Designing a minibinder against a HEPN domain protein

The binder covered a mostly helical surface of a HEPN domain protein from the TACK group, where exposed leucines and a methionine lay among serines and charged side chains. Structures and outcomes alike came from prediction, and nothing was measured.

Target sequence: MMEVKALLKEASDLKTRGSYAESFAILRRVLQLSFKLILSRLGIDAPYDSTLSLYHLIPIGLRPPIGERELEDFESKYMLSLSSGPLDPRSLEAGFEIAERVIHWAESIIKNKMESLEPQGFGGL

Starting binder sequence: SLSPEELAEEIRRMIREILRAEYGGFPRFFDRLVSLLEEALRRAEEEGELEEYKRRIEKMGRENAA

Computed backbone of the complex, before any changes:
């Protein structure tokens, strides 16, 4: 989780400097790493970097407090930022809100699951 | 070199190839994303910026290849 929080700070610094597309790209890495970390704790090795693919691998009862449509909108804005020019500031702000929810969600699972995790015991979640 | 129309067609093929590798398992989202990128392609063609747009699509493809 320290690496993910450091990325969030880097994204915030980039936003302050007006580097919105780079800031958003860091936010996408925050989501990817958070999802991969949780999936790894569940014993799921995820070969994809797509936030959408990773989200769907998370068991439905454990998913972060973001909707699939909300995540699709995030992913499409990332792809457009790579191809089509400047990112709208409101889209960047929504990206930060999503990233913060995902970070808090991942922290909660790691703290609680590490203390109570049974080997191979996620079937009851 | 390629005409603007030929270059646009090449970029359209590149878009689909890149996106299919990652989003082929999500057909509704794949189609939506292709439509968004092809709209941006049309704007780039109208503004004479196809070579720059191609470079951005190539970069997008490299960043999505893990």
């Amino acid at each position: 989780m320290m690496e993910v929080k450091a990325l969030l700070k880097e994204a915030s610094d980039l936003k302050t400097r007006g580097s919105y597309a780079e800031s958003f790209a860091i936010l996408r890495r925050v989501l990817q790493l958070s999802f991969k970390l949780i999936l790894s704790r569940l014993g799921i090795d995820a070969p994809y970097d797509s936030t959408l693919s990773l989200y769907h691998l998370i068991p439905i009862g454990l998913r972060p407090p973001i909707g699939e449509r909300e995540l699709e909108d995030f992913e499409s804005k990332y792809m457009l930022s790579l191809s089509s020019g400047p990112l709208d500031p409101r889209s960047l702000e929504a990206g930060f809100e999503i990233a913060e929810r995902v970070i808090h969600w991942a922290e909660s699972i790691i703290k609680n699951k590490m203390e109570s995790l049974e080997p191979q015991g996620f079937g009851g979640l | 070199s390629l005409s603007p129309e030929e270059l646009a067609e090449e970029i359209r093929r590149m878009i689909r190839e890149i996106l299919r590798a990652e989003y082929g398992g999500f057909p509704r989202f794949f189609d939506r994303l292709v439509s968004l990128l092809e709209e941006a392609l049309r704007r780039a063609e109208e503004e004479g910026e196809l070579e720059e747009y191609k470079r951005r699509i190539e970069k997008m493809g490299r960043e999505n290849a893990a």

The binder had 66 residues and met the target with three helices and a loop. Each trial altered the parent sequence, meaning the best design up to that point. Replaced residues are always the binder's, and the partners they touched are the target's.

Trial 1. Arg56Gln, in helix 3, shortened a residue that lay against target Ser83. The variant was inferior by the score and was dropped. Glutamine kept that contact, but binder Arg32 lost its salt bridge to target Glu72, so the cost may have been indirect.

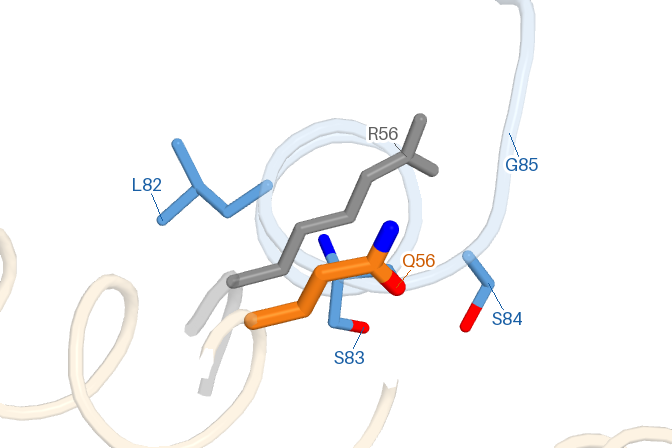
Arg56Gln near target Leu82, Ser83 and Ser84, with the old side chain gray, the new one orange and target residues blue. Here and below, any dashes link polar atoms that lie close in one sampled model; the text counts only contacts that most of the models share.

Trial 2. Phe29Tyr added a hydroxyl to a helix 2 ring nestled among target Leu52, Glu72, Glu75 and Ser76. By the score this was far inferior, and the parent stayed. No reliable binding arrangement was predicted, perhaps because the site could not accommodate a polar addition.

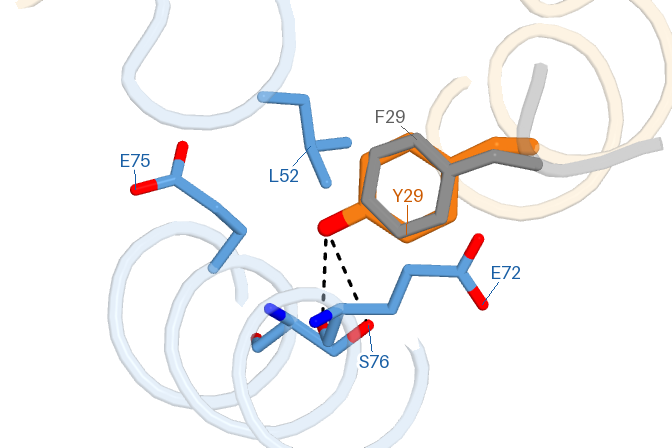
Phe29Tyr with target Leu52, Glu72, Glu75 and Ser76.

Trial 3. Leu37His and Ala40Val changed helix 2, where the leucine grazed target Met79, Leu80 and Ser83, and the alanine grazed Ser84. The pair proved superior and was carried forward. His37 settled against Met79 and Leu80 and hydrogen-bonded to Ser83, while Val40 reached Ser84. Either could have helped by firming up a loose contact.

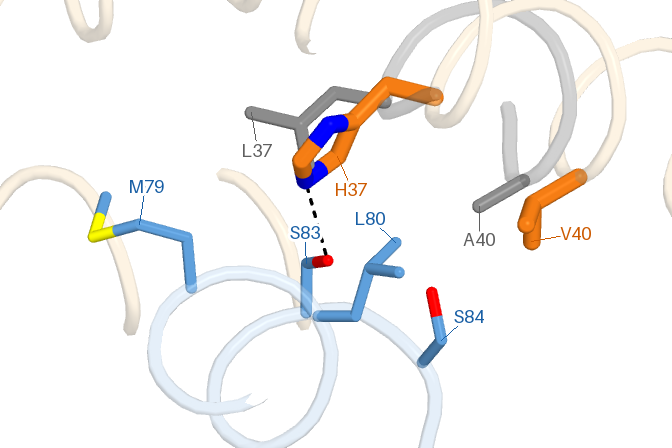
Leu37His and Ala40Val beside target Met79, Leu80, Ser83 and Ser84.

Trial 4. His37Phe replaced that histidine, and Asn64Leu replaced a helix 3 residue touching target Met79. The result was superior by the score and became the parent sequence. Phe37 gave up the Ser83 hydrogen bond but held Met79 and Leu80, and Leu64 touched both Met79 and Leu82. Nonpolar side chains probably suited this greasy patch, though their separate contributions were unresolved.

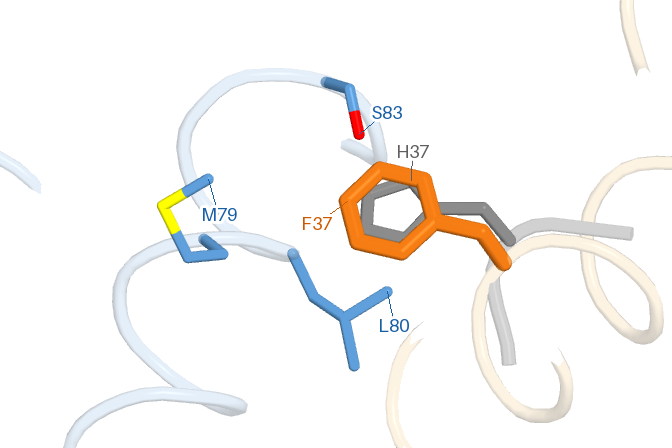
His37Phe with target Met79, Leu80 and Ser83.

Trial 5. Phe29His put a smaller, polar ring in the site between target Leu52, Glu72, Glu75 and Ser76. It came out inferior and was discarded. Histidine retained only Leu52 and Glu72, and binder Arg32 lost its salt bridge. Together with the tyrosine result, this suggested a preference for phenylalanine's size and nonpolar character.

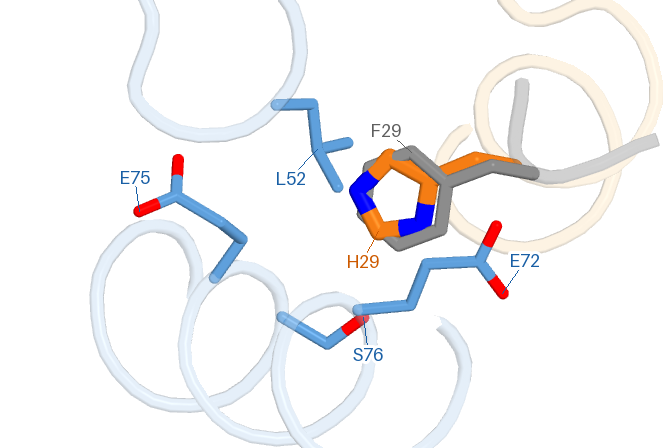
Phe29His among target Leu52, Glu72, Glu75 and Ser76.

Trial 6. Met60Trp enlarged a helix 3 residue resting on target Leu82 and Ser83. The score placed it far below the parent sequence, which was retained. Tryptophan added a contact with Met79, while binder Leu33 lost its own. The rigid ring may have crowded the interface, but the contacts did not explain so large a drop.

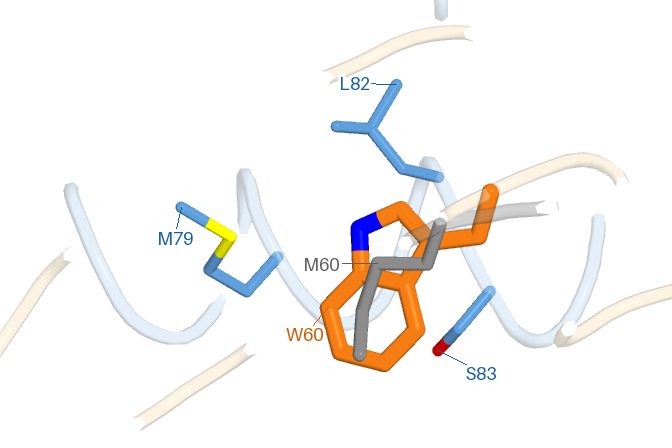
Met60Trp with target Met79, Leu82 and Ser83.

Trial 7. Glu63Val changed a helix 3 residue that only brushed target Leu82. This design was superior by the score and was adopted. Valine packed against Leu82, and its small hydrocarbon side chain was presumably a better neighbor for leucine than a carboxylate had been.

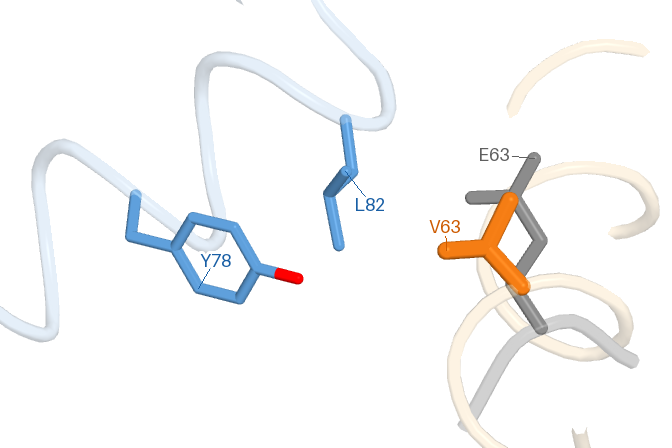
Glu63Val beside target Tyr78 and Leu82.

Trial 8. Phe26Asn and Phe29Asn removed the loop ring lying on target Leu52, Ser53 and His56, along with the helix 2 ring that shared Leu52. The variant was far inferior and was rejected. It yielded no trustworthy model of the complex, probably because small amides could not replace the aromatic cover over Leu52.

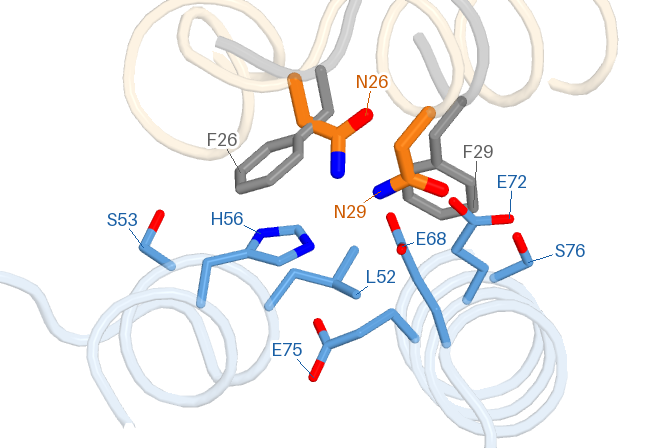
Phe26Asn and Phe29Asn with target Leu52, Ser53, His56, Glu72, Glu75 and Ser76.

Trial 9. Glu22Ile altered a helix 1 residue that, in this parent, made a backbone hydrogen bond with target Tyr48; Ile57His altered a helix 3 residue just reaching Ser83. By the score the pair was far inferior, and neither was kept. Ile22 merely skimmed Ser50 and Met79, while His57 hydrogen-bonded to Ser83. That new bond evidently could not offset the costs, which may have included losing the glutamate.

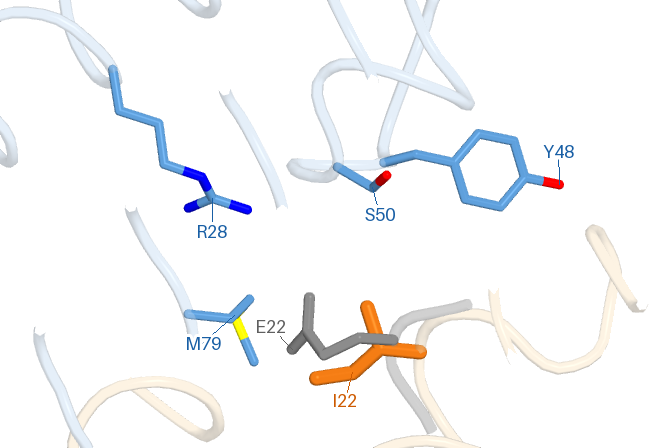
Glu22Ile near target Arg28, Tyr48, Ser50 and Met79.

Trial 10. Glu22Ser changed the same Tyr48 partner, and Arg32Phe removed a helix 2 arginine that paired with target Glu72 while lying near Arg69. The outcome was far inferior, leaving the parent in place. Ser22 scarcely reached Ser50 and Ser53, and Phe32 only grazed Ser76. Both had traded polar bonds for marginal contacts, so either might have been responsible.

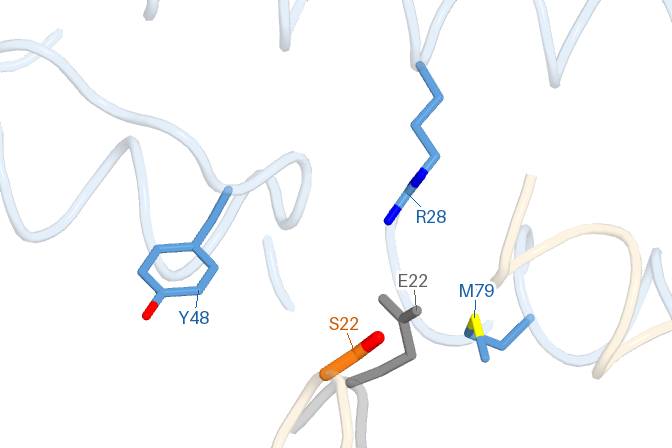
Glu22Ser with target Arg28, Tyr48 and Met79.

Trial 11. Leu36Gln and Leu64Arg replaced leucines touching target Leu80 (from helix 2) and Met79 and Leu82 (from helix 3). The variant was about level by the score and was not adopted. Gln36 still met Leu80. Arg64 kept Met79 and hydrogen-bonded to Tyr78, but left Leu82 and approached the like charge of target Arg28, so gains and losses may have cancelled.

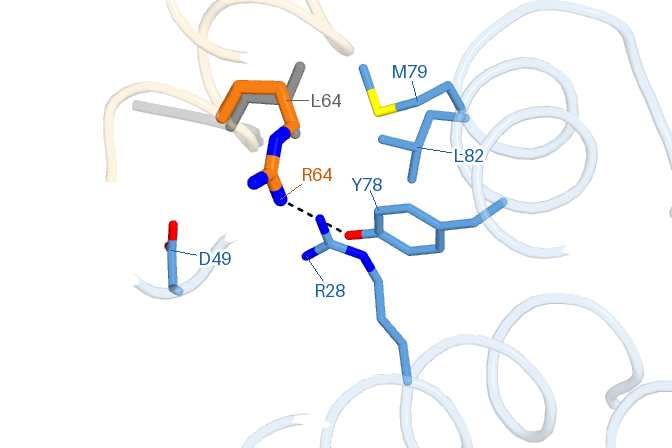
Leu64Arg among target Arg28, Tyr78, Met79 and Leu82.

Trial 12. Met60Lys introduced a charge where methionine lay on target Leu82 and Ser83. It was far inferior and was set aside. Lysine hydrogen-bonded to the Tyr78 backbone and touched Met79 and Leu82, but binder Val63 and Leu64 both lost Leu82. A charge seemed poorly suited to this nonpolar cluster.

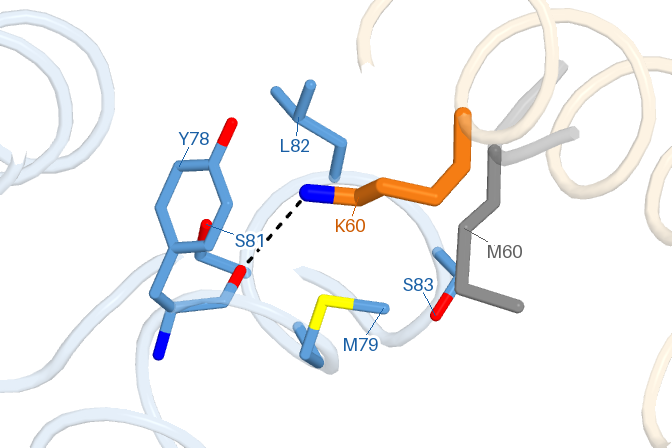
Met60Lys with target Tyr78, Met79, Leu82 and Ser83.

Trial 13. Phe26Tyr modified the ring over target Leu52, Ser53 and His56, while Leu33Trp enlarged a helix 2 residue against Ser76 and Met79. The design was far inferior by the score and went no further. The prediction found no convincing placement for the binder; added bulk at either position could have disturbed the fit.

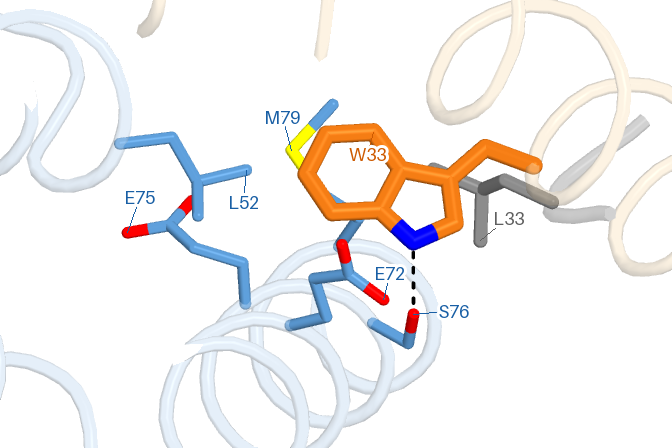
Leu33Trp near target Leu52, Glu75, Ser76 and Met79.

Trial 14. Ile57Val trimmed a residue at the fringe of target Ser83, and Met60Gln replaced the methionine on Leu82 and Ser83. This pair was superior and became the parent sequence. Val57 remained peripheral, whereas Gln60 kept the packing and hydrogen-bonded to Ser83 and the Met79 backbone. Binder Tyr53 also gained a hydrogen bond to target Ser84, although Val63 lost Leu82. A slender, neutral amide plausibly fitted where bulk and charge had not, but glutamine was not tested alone.

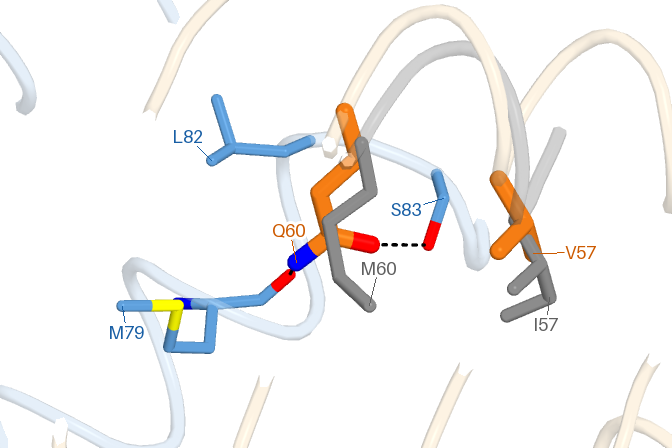
Ile57Val and Met60Gln with target Met79, Leu82 and Ser83.

Trial 15. Phe26Met and Phe37Val removed the rings covering target Leu52, Ser53 and His56 at one end of the site and Met79 and Leu80 at the other. By the score the variant was far inferior, and it was abandoned. No dependable complex emerged, suggesting that hydrophobicity alone was insufficient at one or both positions.

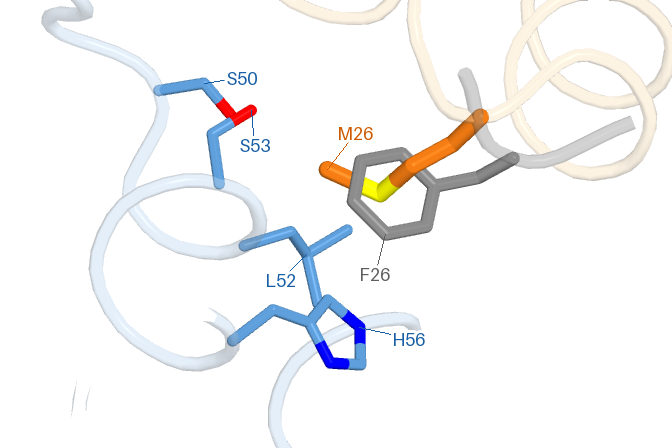
Phe26Met beside target Ser50, Leu52, Ser53 and His56.

Trial 16. Glu22Leu replaced a glutamate that now formed a salt bridge with target Arg28, touched Met79 and lay near Glu75. The result was far inferior, so glutamate stayed. Leucine kept Met79 but could not pair with Arg28, and binder Tyr53 lost target Ser84. With the isoleucine and serine variants, this pointed to a need for the carboxylate, even though its salt bridge was not present in every parent.

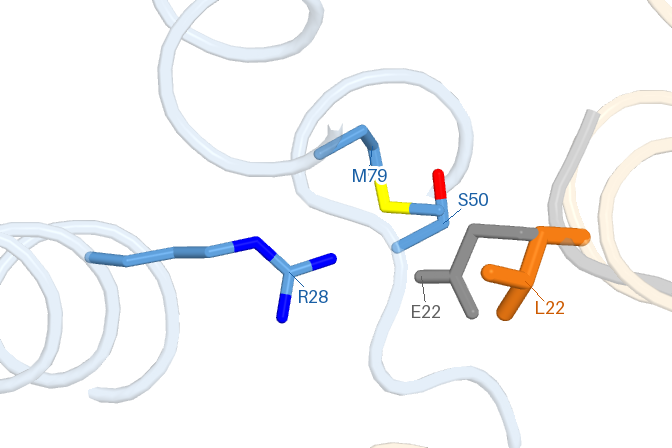
Glu22Leu with target Arg28, Ser50 and Met79.

Trial 17. Phe37Ser removed the ring on target Met79 and Leu80, and Arg42Lys changed a helix 2 residue with no consistent partner. The pair was far inferior by the score and was discarded. Neither new residue held a steady contact, and binder Leu33 and Tyr53 lost target Met79 and Ser84, respectively. Uncovering the nonpolar patch was the likelier cause.

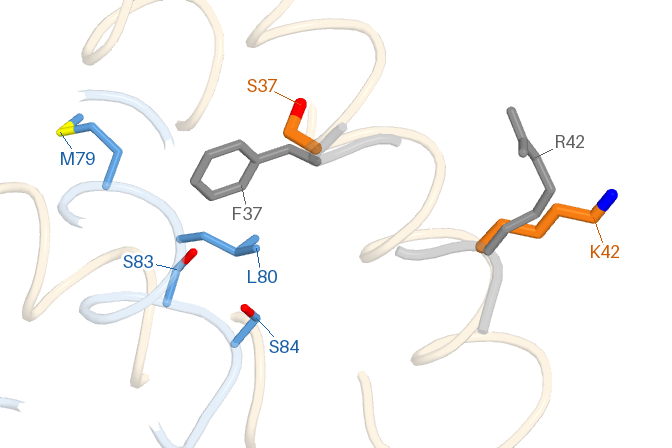
Phe37Ser and Arg42Lys with target Met79, Leu80, Ser83 and Ser84.

Trial 18. Phe26His changed the ring on target Leu52, Ser53 and His56, and Gln60Met removed the amide bonded to Ser83 and the Met79 backbone. The variant was inferior, and the parent stood. His26 kept Leu52 and His56 and hydrogen-bonded to Ser53, while Met60 offered only packing on Leu82 and Ser83. Either the more polar ring or the lost amide bonds could have accounted for the decline.

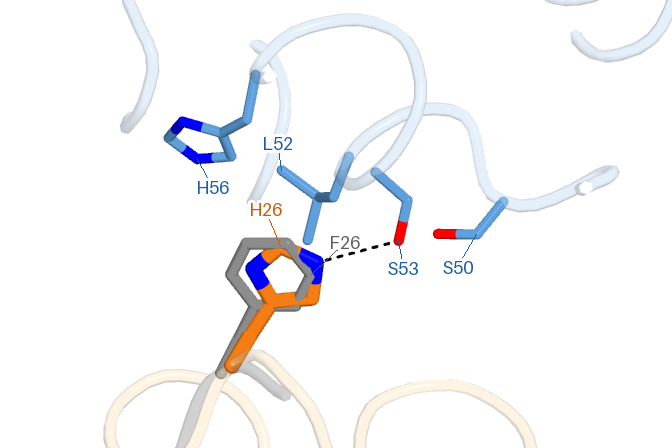
Phe26His with target Ser50, Leu52, Ser53 and His56.

The best design came from trial 14 and carried Leu37Phe, Ala40Val, Ile57Val, Met60Gln, Glu63Val and Asn64Leu. It was far superior to the start by the score, and its interface was predicted with confidence.

Final binder sequence: SLSPEELAEEIRRMIREILRAEYGGFPRFFDRLVSLFEEVLRRAEEEGELEEYKRRVEKQGRVLAA

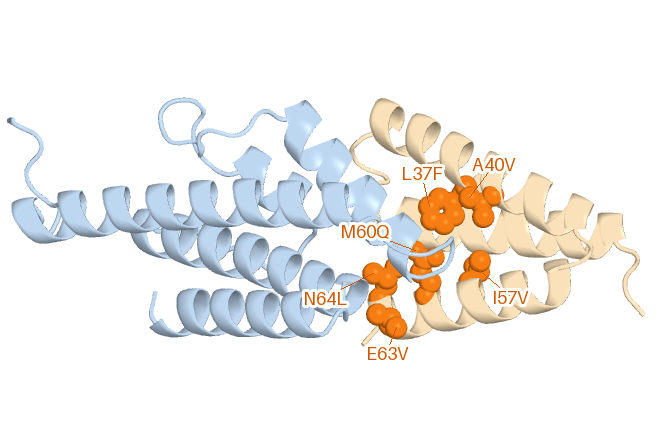
The final complex, with the target pale blue, the binder pale orange and side chains that differ from the start as orange spheres.

The predictions favored phenylalanines at binder positions 26 and 29 around target Leu52, most clearly at 29, where single replacements were tested. They also favored nonpolar cover for target Met79, Leu80 and Leu82, supplied chiefly by binder Leu33, Phe37 and Leu64, with valines at 40 and 63 on the margins. Binder positions 36 and 64 tolerated long polar side chains when changed together.

Among polar residues, the preferred design had binder Glu22 facing target Arg28, Arg32 facing Glu72, Arg56 against Ser83, and a neutral glutamine at 60 bonding to Ser83 and the Met79 backbone. The predictions argued against shrinking the aromatic rings or making them polar, removing the acid at 22, and placing bulk or positive charge at 60. New hydrogen bonds appeared to be worthwhile only when the surrounding fit was largely preserved.